# Reading a minibinder's interface with an ankyrin repeat protein

The binder covers a patch near the N-terminus of its target, an ankyrin repeat domain-containing protein from Luteibacter. Leucine-rich helices and the polar loops beside them make up this surface, and the 87-residue minibinder meets it with two helices.

Target sequence: MNLTLQRLLDDACWDGNANLVAQLIEHPDVDPAAHHSTALLHAAHRGHWRCVELLIPVSNPKARNSEALWRACKHRHRTAARLLLPVSDPAKWEAWMWAELGGQAAWASQS

Starting binder: SLTLAEVDRRTNRNIRLLIKAIDKAGREGLSPELQAVIDKLKRKVRRSFRRFDAMEAAEDDPSALPAVAARADDPDDGDALEAFLAN

In silico complex, binder last:
């Protein structure tokens, strides 16, 4: 794993640079799933759904209790959340995570 | 000014050159000249990226304003950068 390229991937996901992400995830010394799929978490947090789409097949969307989906929902990133929902497990969310979304019942009525 | 297709082509070249420069640093070590090339390419790639889903991102992420196409006055020095990296 090349740590400079790995950092570049994480930053590209935060900035929404999907062209950079697409080329980085093909590099043999880049692990897109590194550090509990931090790259995916950054893309989901910022709502960069093209980056999310690129990362889903090469990372772990369920990492850290499906945090990527939770971040997309918390920040109201509808497209990123739609992409993440089929590959995530919100049943694993802790009570505080549900509270941040307005409660489990509120989320279920909007889903 | 540049078309969106020309912006994409230059951005993709600058990305390829950035990755090539980082690989060169790993193989041969990092010189001040190579570091300067890496830093320049990072700035070019960050400044020239385009977000095809900008309208969707803006609706979903209030902090994500549409990125403007690469600045028209950013010089295309890809030939010079590629020649440096080939040596």
């Amino acid at each position: 794993m090349n740590l400079t390229l790995q950092r570049l991937l994480d930053d590209a996901c935060w900035d929404g640079n999907a062209n950079l992400v697409a080329q980085l995830i093909e590099h043999p010394d880049v692990d897109p799933a590194a550090h509990h799929s931090t790259a995916l978490l950054h893309a989901a947090h910022r709502g960069h759904w093209r980056c999310v789409e690129l990362l889903i097949p090469v990372s772990n969307p369920k990492a850290r209790n499906s945090e990527a989906l939770w971040r997309a929902c918390k920040h109201r990133h509808r497209t990123a959340a739609r992409l993440l929902l089929p590959v995530s497990d919100p049943a694993k969310w802790e009570a505080w995570m549900w509270a941040e979304l307005g409660g489990q019942a509120a989320w279920a009525s909007q889903s | 000014s540049l078309t969106l297709a020309e912006v994409d082509r230059r951005t993709n070249r600058n990305i390829r050159l950035l990755i090539k420069a980082i690989d060169k640093a790993g193989r041969e070590g990092l010189s001040p000249e190579l570091q300067a090339v890496i830093d320049k390419l990072k700035r070019k790639v960050r400044r020239s990226f385009r977000r095809f889903d900008a309208m969707e991102a803006a609706e979903d992420d209030p902090s994500a304003l549409p990125a403007v196409a690469a600045r028209a006055d950013d010089p295309d020095d890809g030939d010079a950068l590629e020649a440096f990296l080939a040596n």

All structures and binding changes here are computed, reflecting how a model rates each predicted interface rather than any measurement. Each mutant is built on and compared with the reference, the best design so far, beginning with the starting binder. Edits always refer to binder residues.

## The helical face and its rim

Problem: Binder L18 rests against target L8, and binder R46 forms a salt bridge with target D15. What do L18R and R46P do together?

Solution: Computed binding falls sharply, and the model cannot place the binder reliably. Charge against a leucine and proline within a helix are both plausible causes, but their effects cannot be separated.

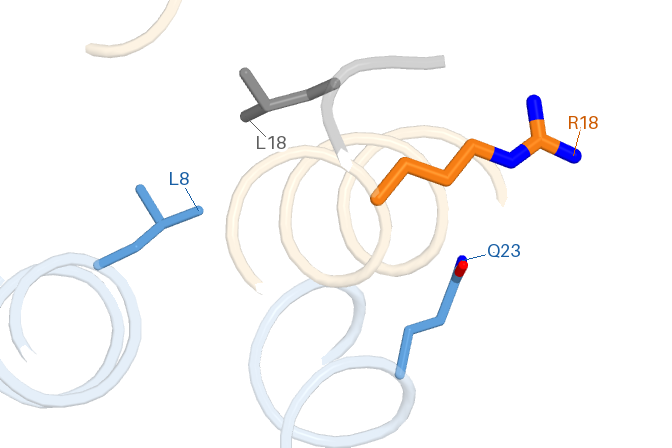
L18R overlaid on the reference pose near target L8 and Q23, with the old side chain gray, the new one orange and target residues blue. Each close-up shows one of several predicted models, with close polar atoms joined by dashes; some don't hold up in repeat predictions, and the text doesn't count them.

Problem: Binder D23, on the first helix, hydrogen-bonds to target H27. How does D23Y fare?

Solution: It comes out behind in the prediction. No dependable binding arrangement emerges, so a poor fit for the bulky, neutral ring is only an inference.

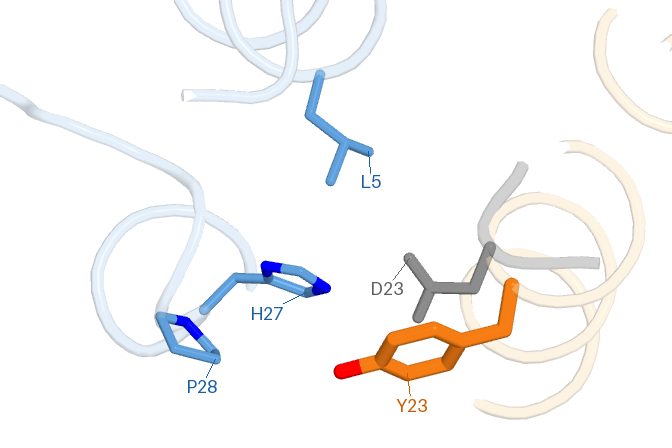
D23Y overlaid on the reference pose, with target L5, H27 and P28.

Problem: What if D23L replaces that same partner of target H27 with leucine?

Solution: The mutant is predicted to bind more weakly. Leucine contacts target L5 and H27, the binder shifts, and its L30 meets target L3. These added contacts apparently do not make up for losing aspartate.

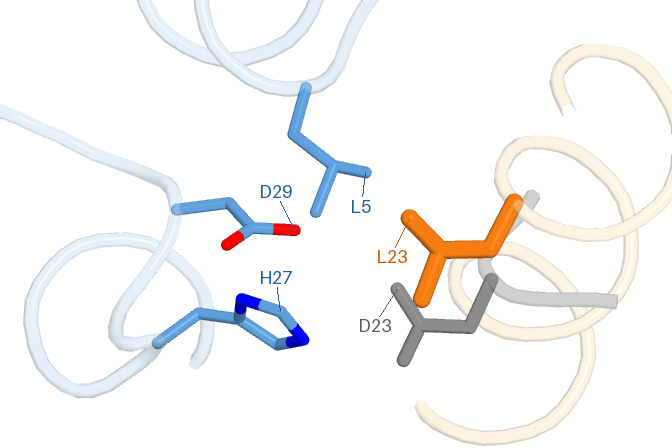
D23L beside target L5, H27 and D29.

## Around the target's N17 loop

Problem: On the second helix, binder F49 lies against target N17. What follows from F49H?

Solution: Computed binding goes up, and this mutant becomes the reference. Histidine keeps the N17 contact and hydrogen-bonds to the backbone of target D15. A compact polar ring probably suits this loop's exposed backbone.

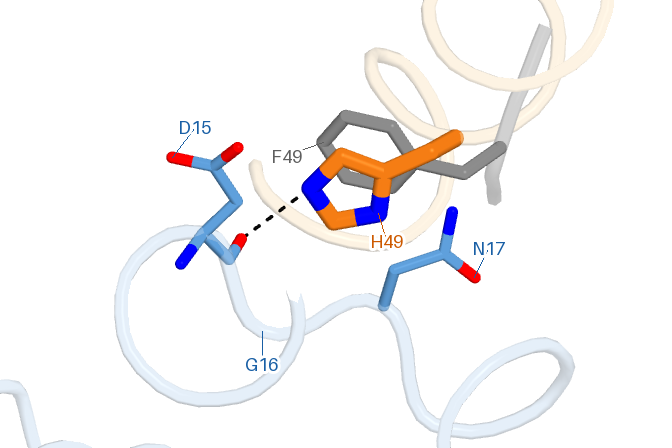
F49H beside target D15, G16 and N17.

Problem: Binder I15 nestles among target N19, L20 and Q23. How does I15L compare?

Solution: The predicted loss is large. Leucine touches the same residues, so the contacts do not explain it. The precise shape of isoleucine, which branches nearer the backbone, may matter.

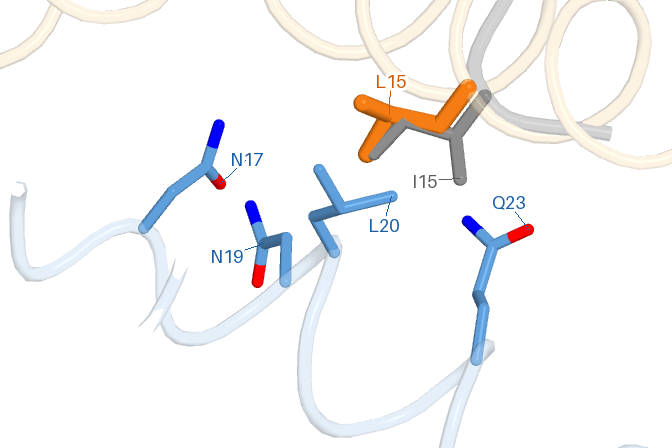
I15L among target N17, N19, L20 and Q23.

Problem: Binder V45, on the second helix, only grazes target N17 and L20. What does V45R do?

Solution: The mutant falls far behind in the prediction, and its placement becomes uncertain. There may be too little room here for a long, charged side chain.

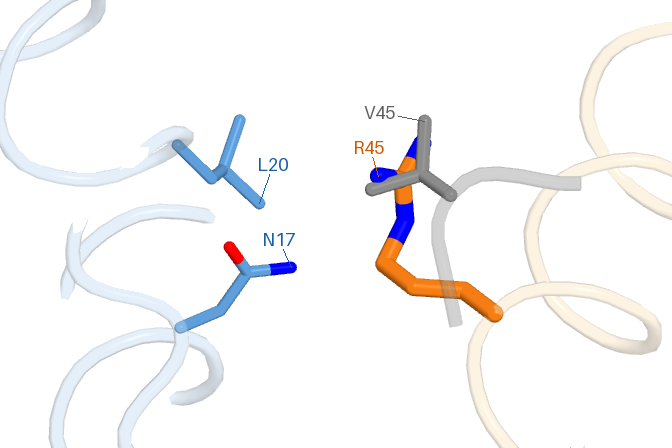
V45R overlaid on the reference pose, with target N17 and L20.

## The target's N-terminus and H27 loop

Problem: Neither binder G26, in the first helix, nor binder R71, in a loop, touches the target consistently. What happens with G26H plus R71I?

Solution: The pair brings a predicted gain, and both edits enter the reference. H26 leans on target N2, while I71 makes no lasting contact. Neither edit can be credited alone.

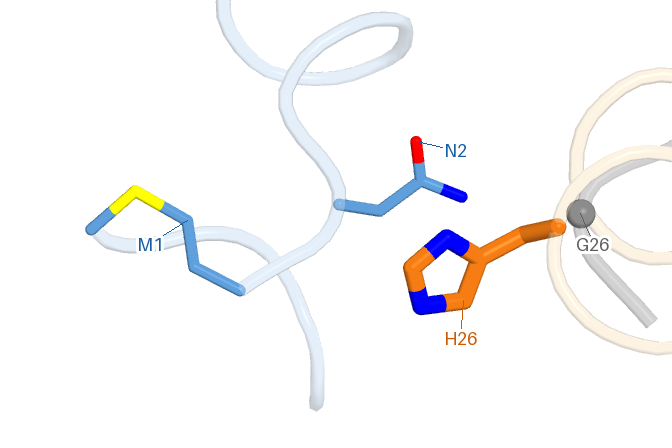
G26H near target M1 and N2.

Problem: Binder H26 now contacts target N2. What is the effect of H26Y?

Solution: Computed binding holds about level, and H26 stays. Tyrosine also lies against N2, suggesting that either ring fits.

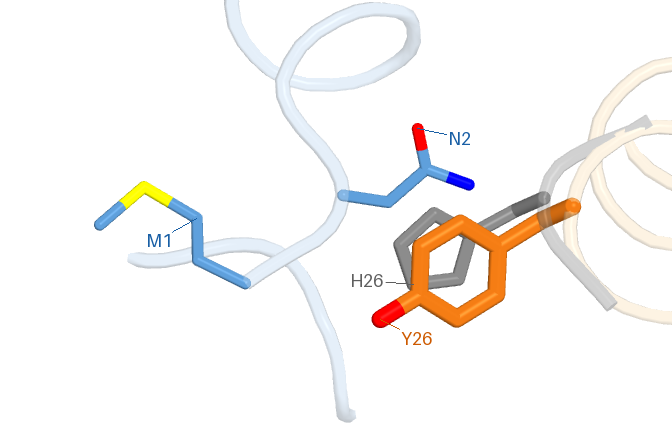
H26Y near target M1 and N2.

Problem: H26D swaps the ring touching target N2 for a short acid. How does the prediction respond?

Solution: It hardly moves, and the reference stands. Aspartate gives up the N2 contact and sits near the like charge of target D29, so this position appears tolerant.

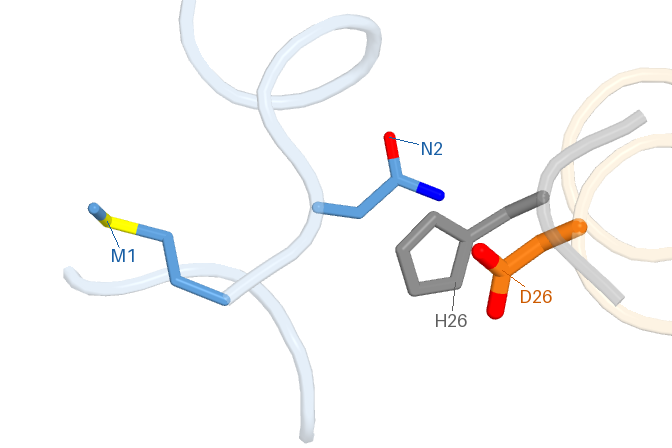
H26D near target M1 and N2.

Problem: Binder D23 hydrogen-bonds to target H27 and lies near the negatively charged target D29. What does D23S do?

Solution: Computed binding goes down. Serine keeps the hydrogen bond and binder I19 gains contact with H27, so the contacts offer no clear cause. Since tyrosine and leucine also trail, aspartate's charge or geometry may count for more than simply having a hydrogen bond.

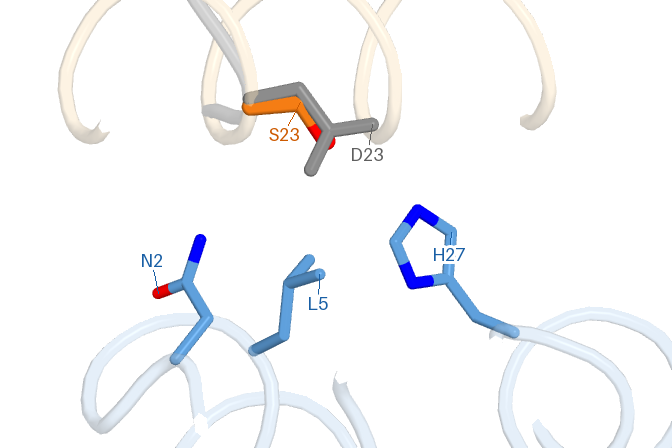
D23S beside target N2, L5 and H27.

Problem: H26N puts an amide where histidine meets target N2. Where does this mutant rank?

Solution: It roughly ties in the prediction and is not carried forward. Asparagine only brushes N2, and a salt bridge between binder E56 and target R50 disappears. Neither contact seems essential.

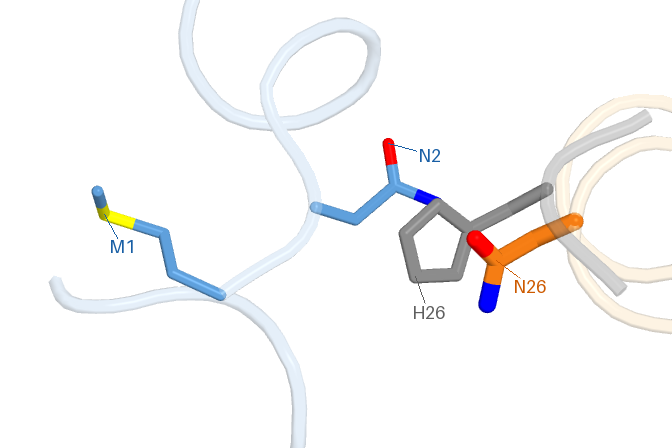
H26N near target M1 and N2.

Problem: Binder I19 sits against target L5 and L24, while binder D23 bonds to target H27. What comes of I19A with D23G?

Solution: Predicted binding is far weaker, and the model finds no convincing way to seat the binder. Alanine probably leaves a hydrophobic gap, while glycine removes the side-chain bond and may loosen the helix. Each edit's share is unknown.

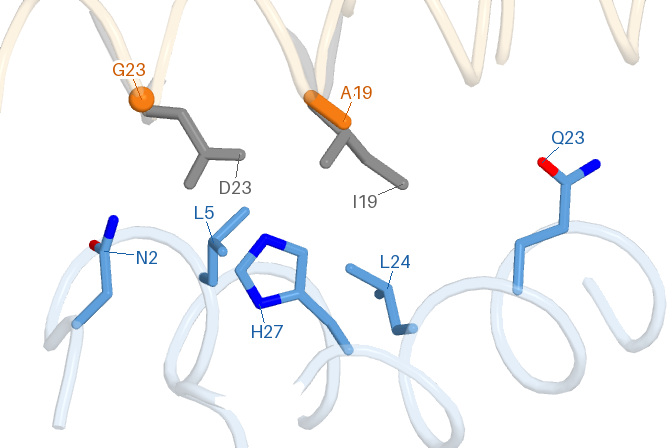
I19A and D23G overlaid on the reference pose, with target N2, L5, Q23, L24 and H27.

## The target's surface from N17 to Q23

Problem: Binder V45 lightly touches target N17 and L20, and binder H49 contacts N17 and bonds to the target's D15 backbone. How do V45A and H49Y fare together?

Solution: They produce a large predicted loss. A45 grazes only N17, while Y49 bonds to the target's G16 backbone and contacts N17 and N19. Binder E56 also loses its bridge to target R50, though H26N tolerates that. The smaller residue at 45, the larger ring at 49, or both may spoil the fit.

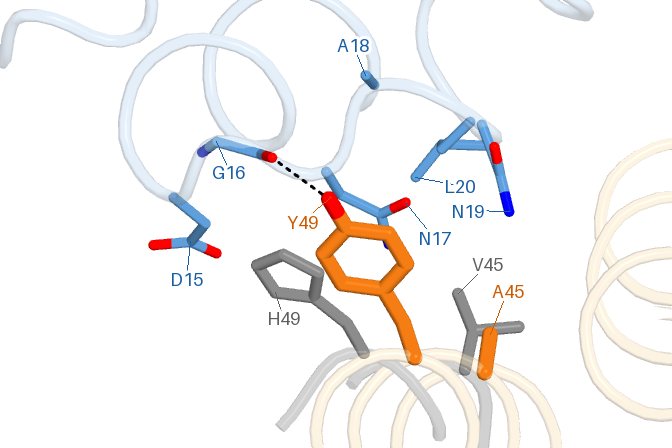
V45A and H49Y beside the target stretch from D15 to L20.

Problem: I15T brings a hydroxyl to the site where isoleucine meets target N19, L20 and Q23. What is the result?

Solution: The mutant comes out behind in the prediction. Threonine hydrogen-bonds to N19 and still touches L20 and Q23. It keeps isoleucine's branching with less hydrophobic bulk, so alongside I15L it suggests that both features matter.

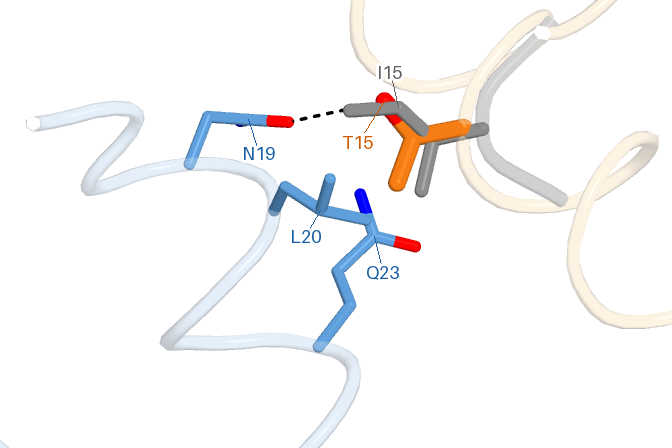
I15T among target N19, L20 and Q23.

Problem: Binder T11, on the first helix, just reaches target N19. What does T11Y change?

Solution: This mutant is predicted to bind more tightly and becomes the reference. Tyrosine hydrogen-bonds to target N17 and lies across N17 and N19. Binder N12 gains a backbone hydrogen bond with target Q23, and binder H49 switches its bond from the target's D15 backbone to that of G16. Longer reach toward N17 is a likely advantage.

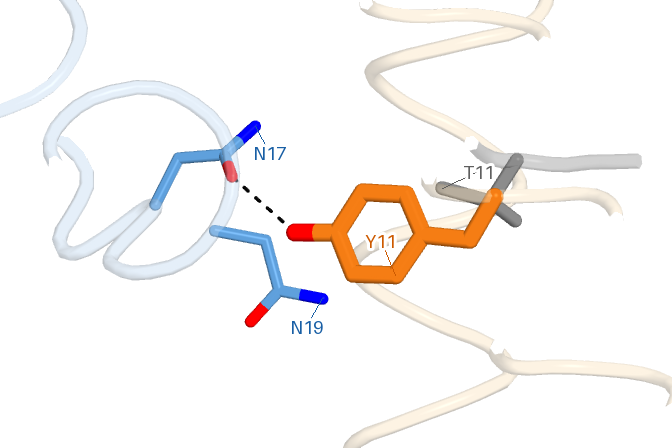
T11Y beside target N17 and N19.

Problem: Binder Y11 bonds to target N17 and rests on N17 and N19. How does Y11Q compare?

Solution: Computed binding is about the same, so Y11 stays. Glutamine keeps the N17 hydrogen bond, although binder H26 leaves target N2 and binder H49 loses its bond to target G16. Bonding to N17 may matter more than having a ring.

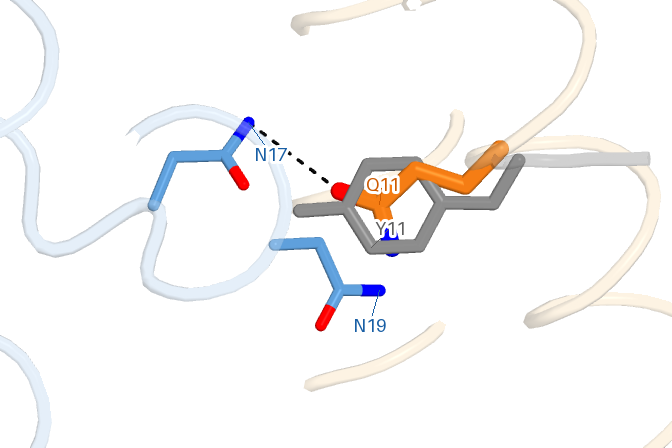
Y11Q beside target N17 and N19.

## The whole interface

The best design carries T11Y, G26H, F49H and R71I. It comes out far ahead of the start in the prediction, with a confidently modelled interface.

Final binder: SLTLAEVDRRYNRNIRLLIKAIDKAHREGLSPELQAVIDKLKRKVRRSHRRFDAMEAAEDDPSALPAVAAIADDPDDGDALEAFLAN

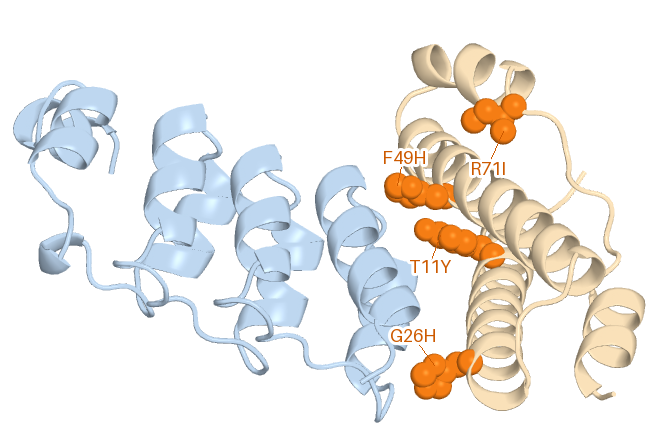
The final complex, with the target pale blue, the binder pale orange and side chains that differ from the start as orange spheres.

The predictions favor a hydrophobic stripe on the binder's first helix, where I15, L18, I19 and I22 cover target L5, L8, L20 and L24. The evidence is most direct at 15, where isoleucine outranks both leucine and threonine. Positions 18 and 19 change only in paired edits, and 22 is untested.

Around that stripe, they favor aspartate at binder position 23 facing target H27, histidine at 49 against the target's loop backbone, and tyrosine or glutamine at 11 to hydrogen-bond with target N17. Binder D8 and N12 add modelled hydrogen bonds to target N19, while position 26 accepts varied polar or aromatic side chains.

The predictions argue against arginine at 45 and against exchanging I15 or D23, even when the replacement keeps their contacts. They also disfavor three pairings: arginine at 18 with proline at 46, trimming both 19 and 23, and alanine at 45 with tyrosine at 49.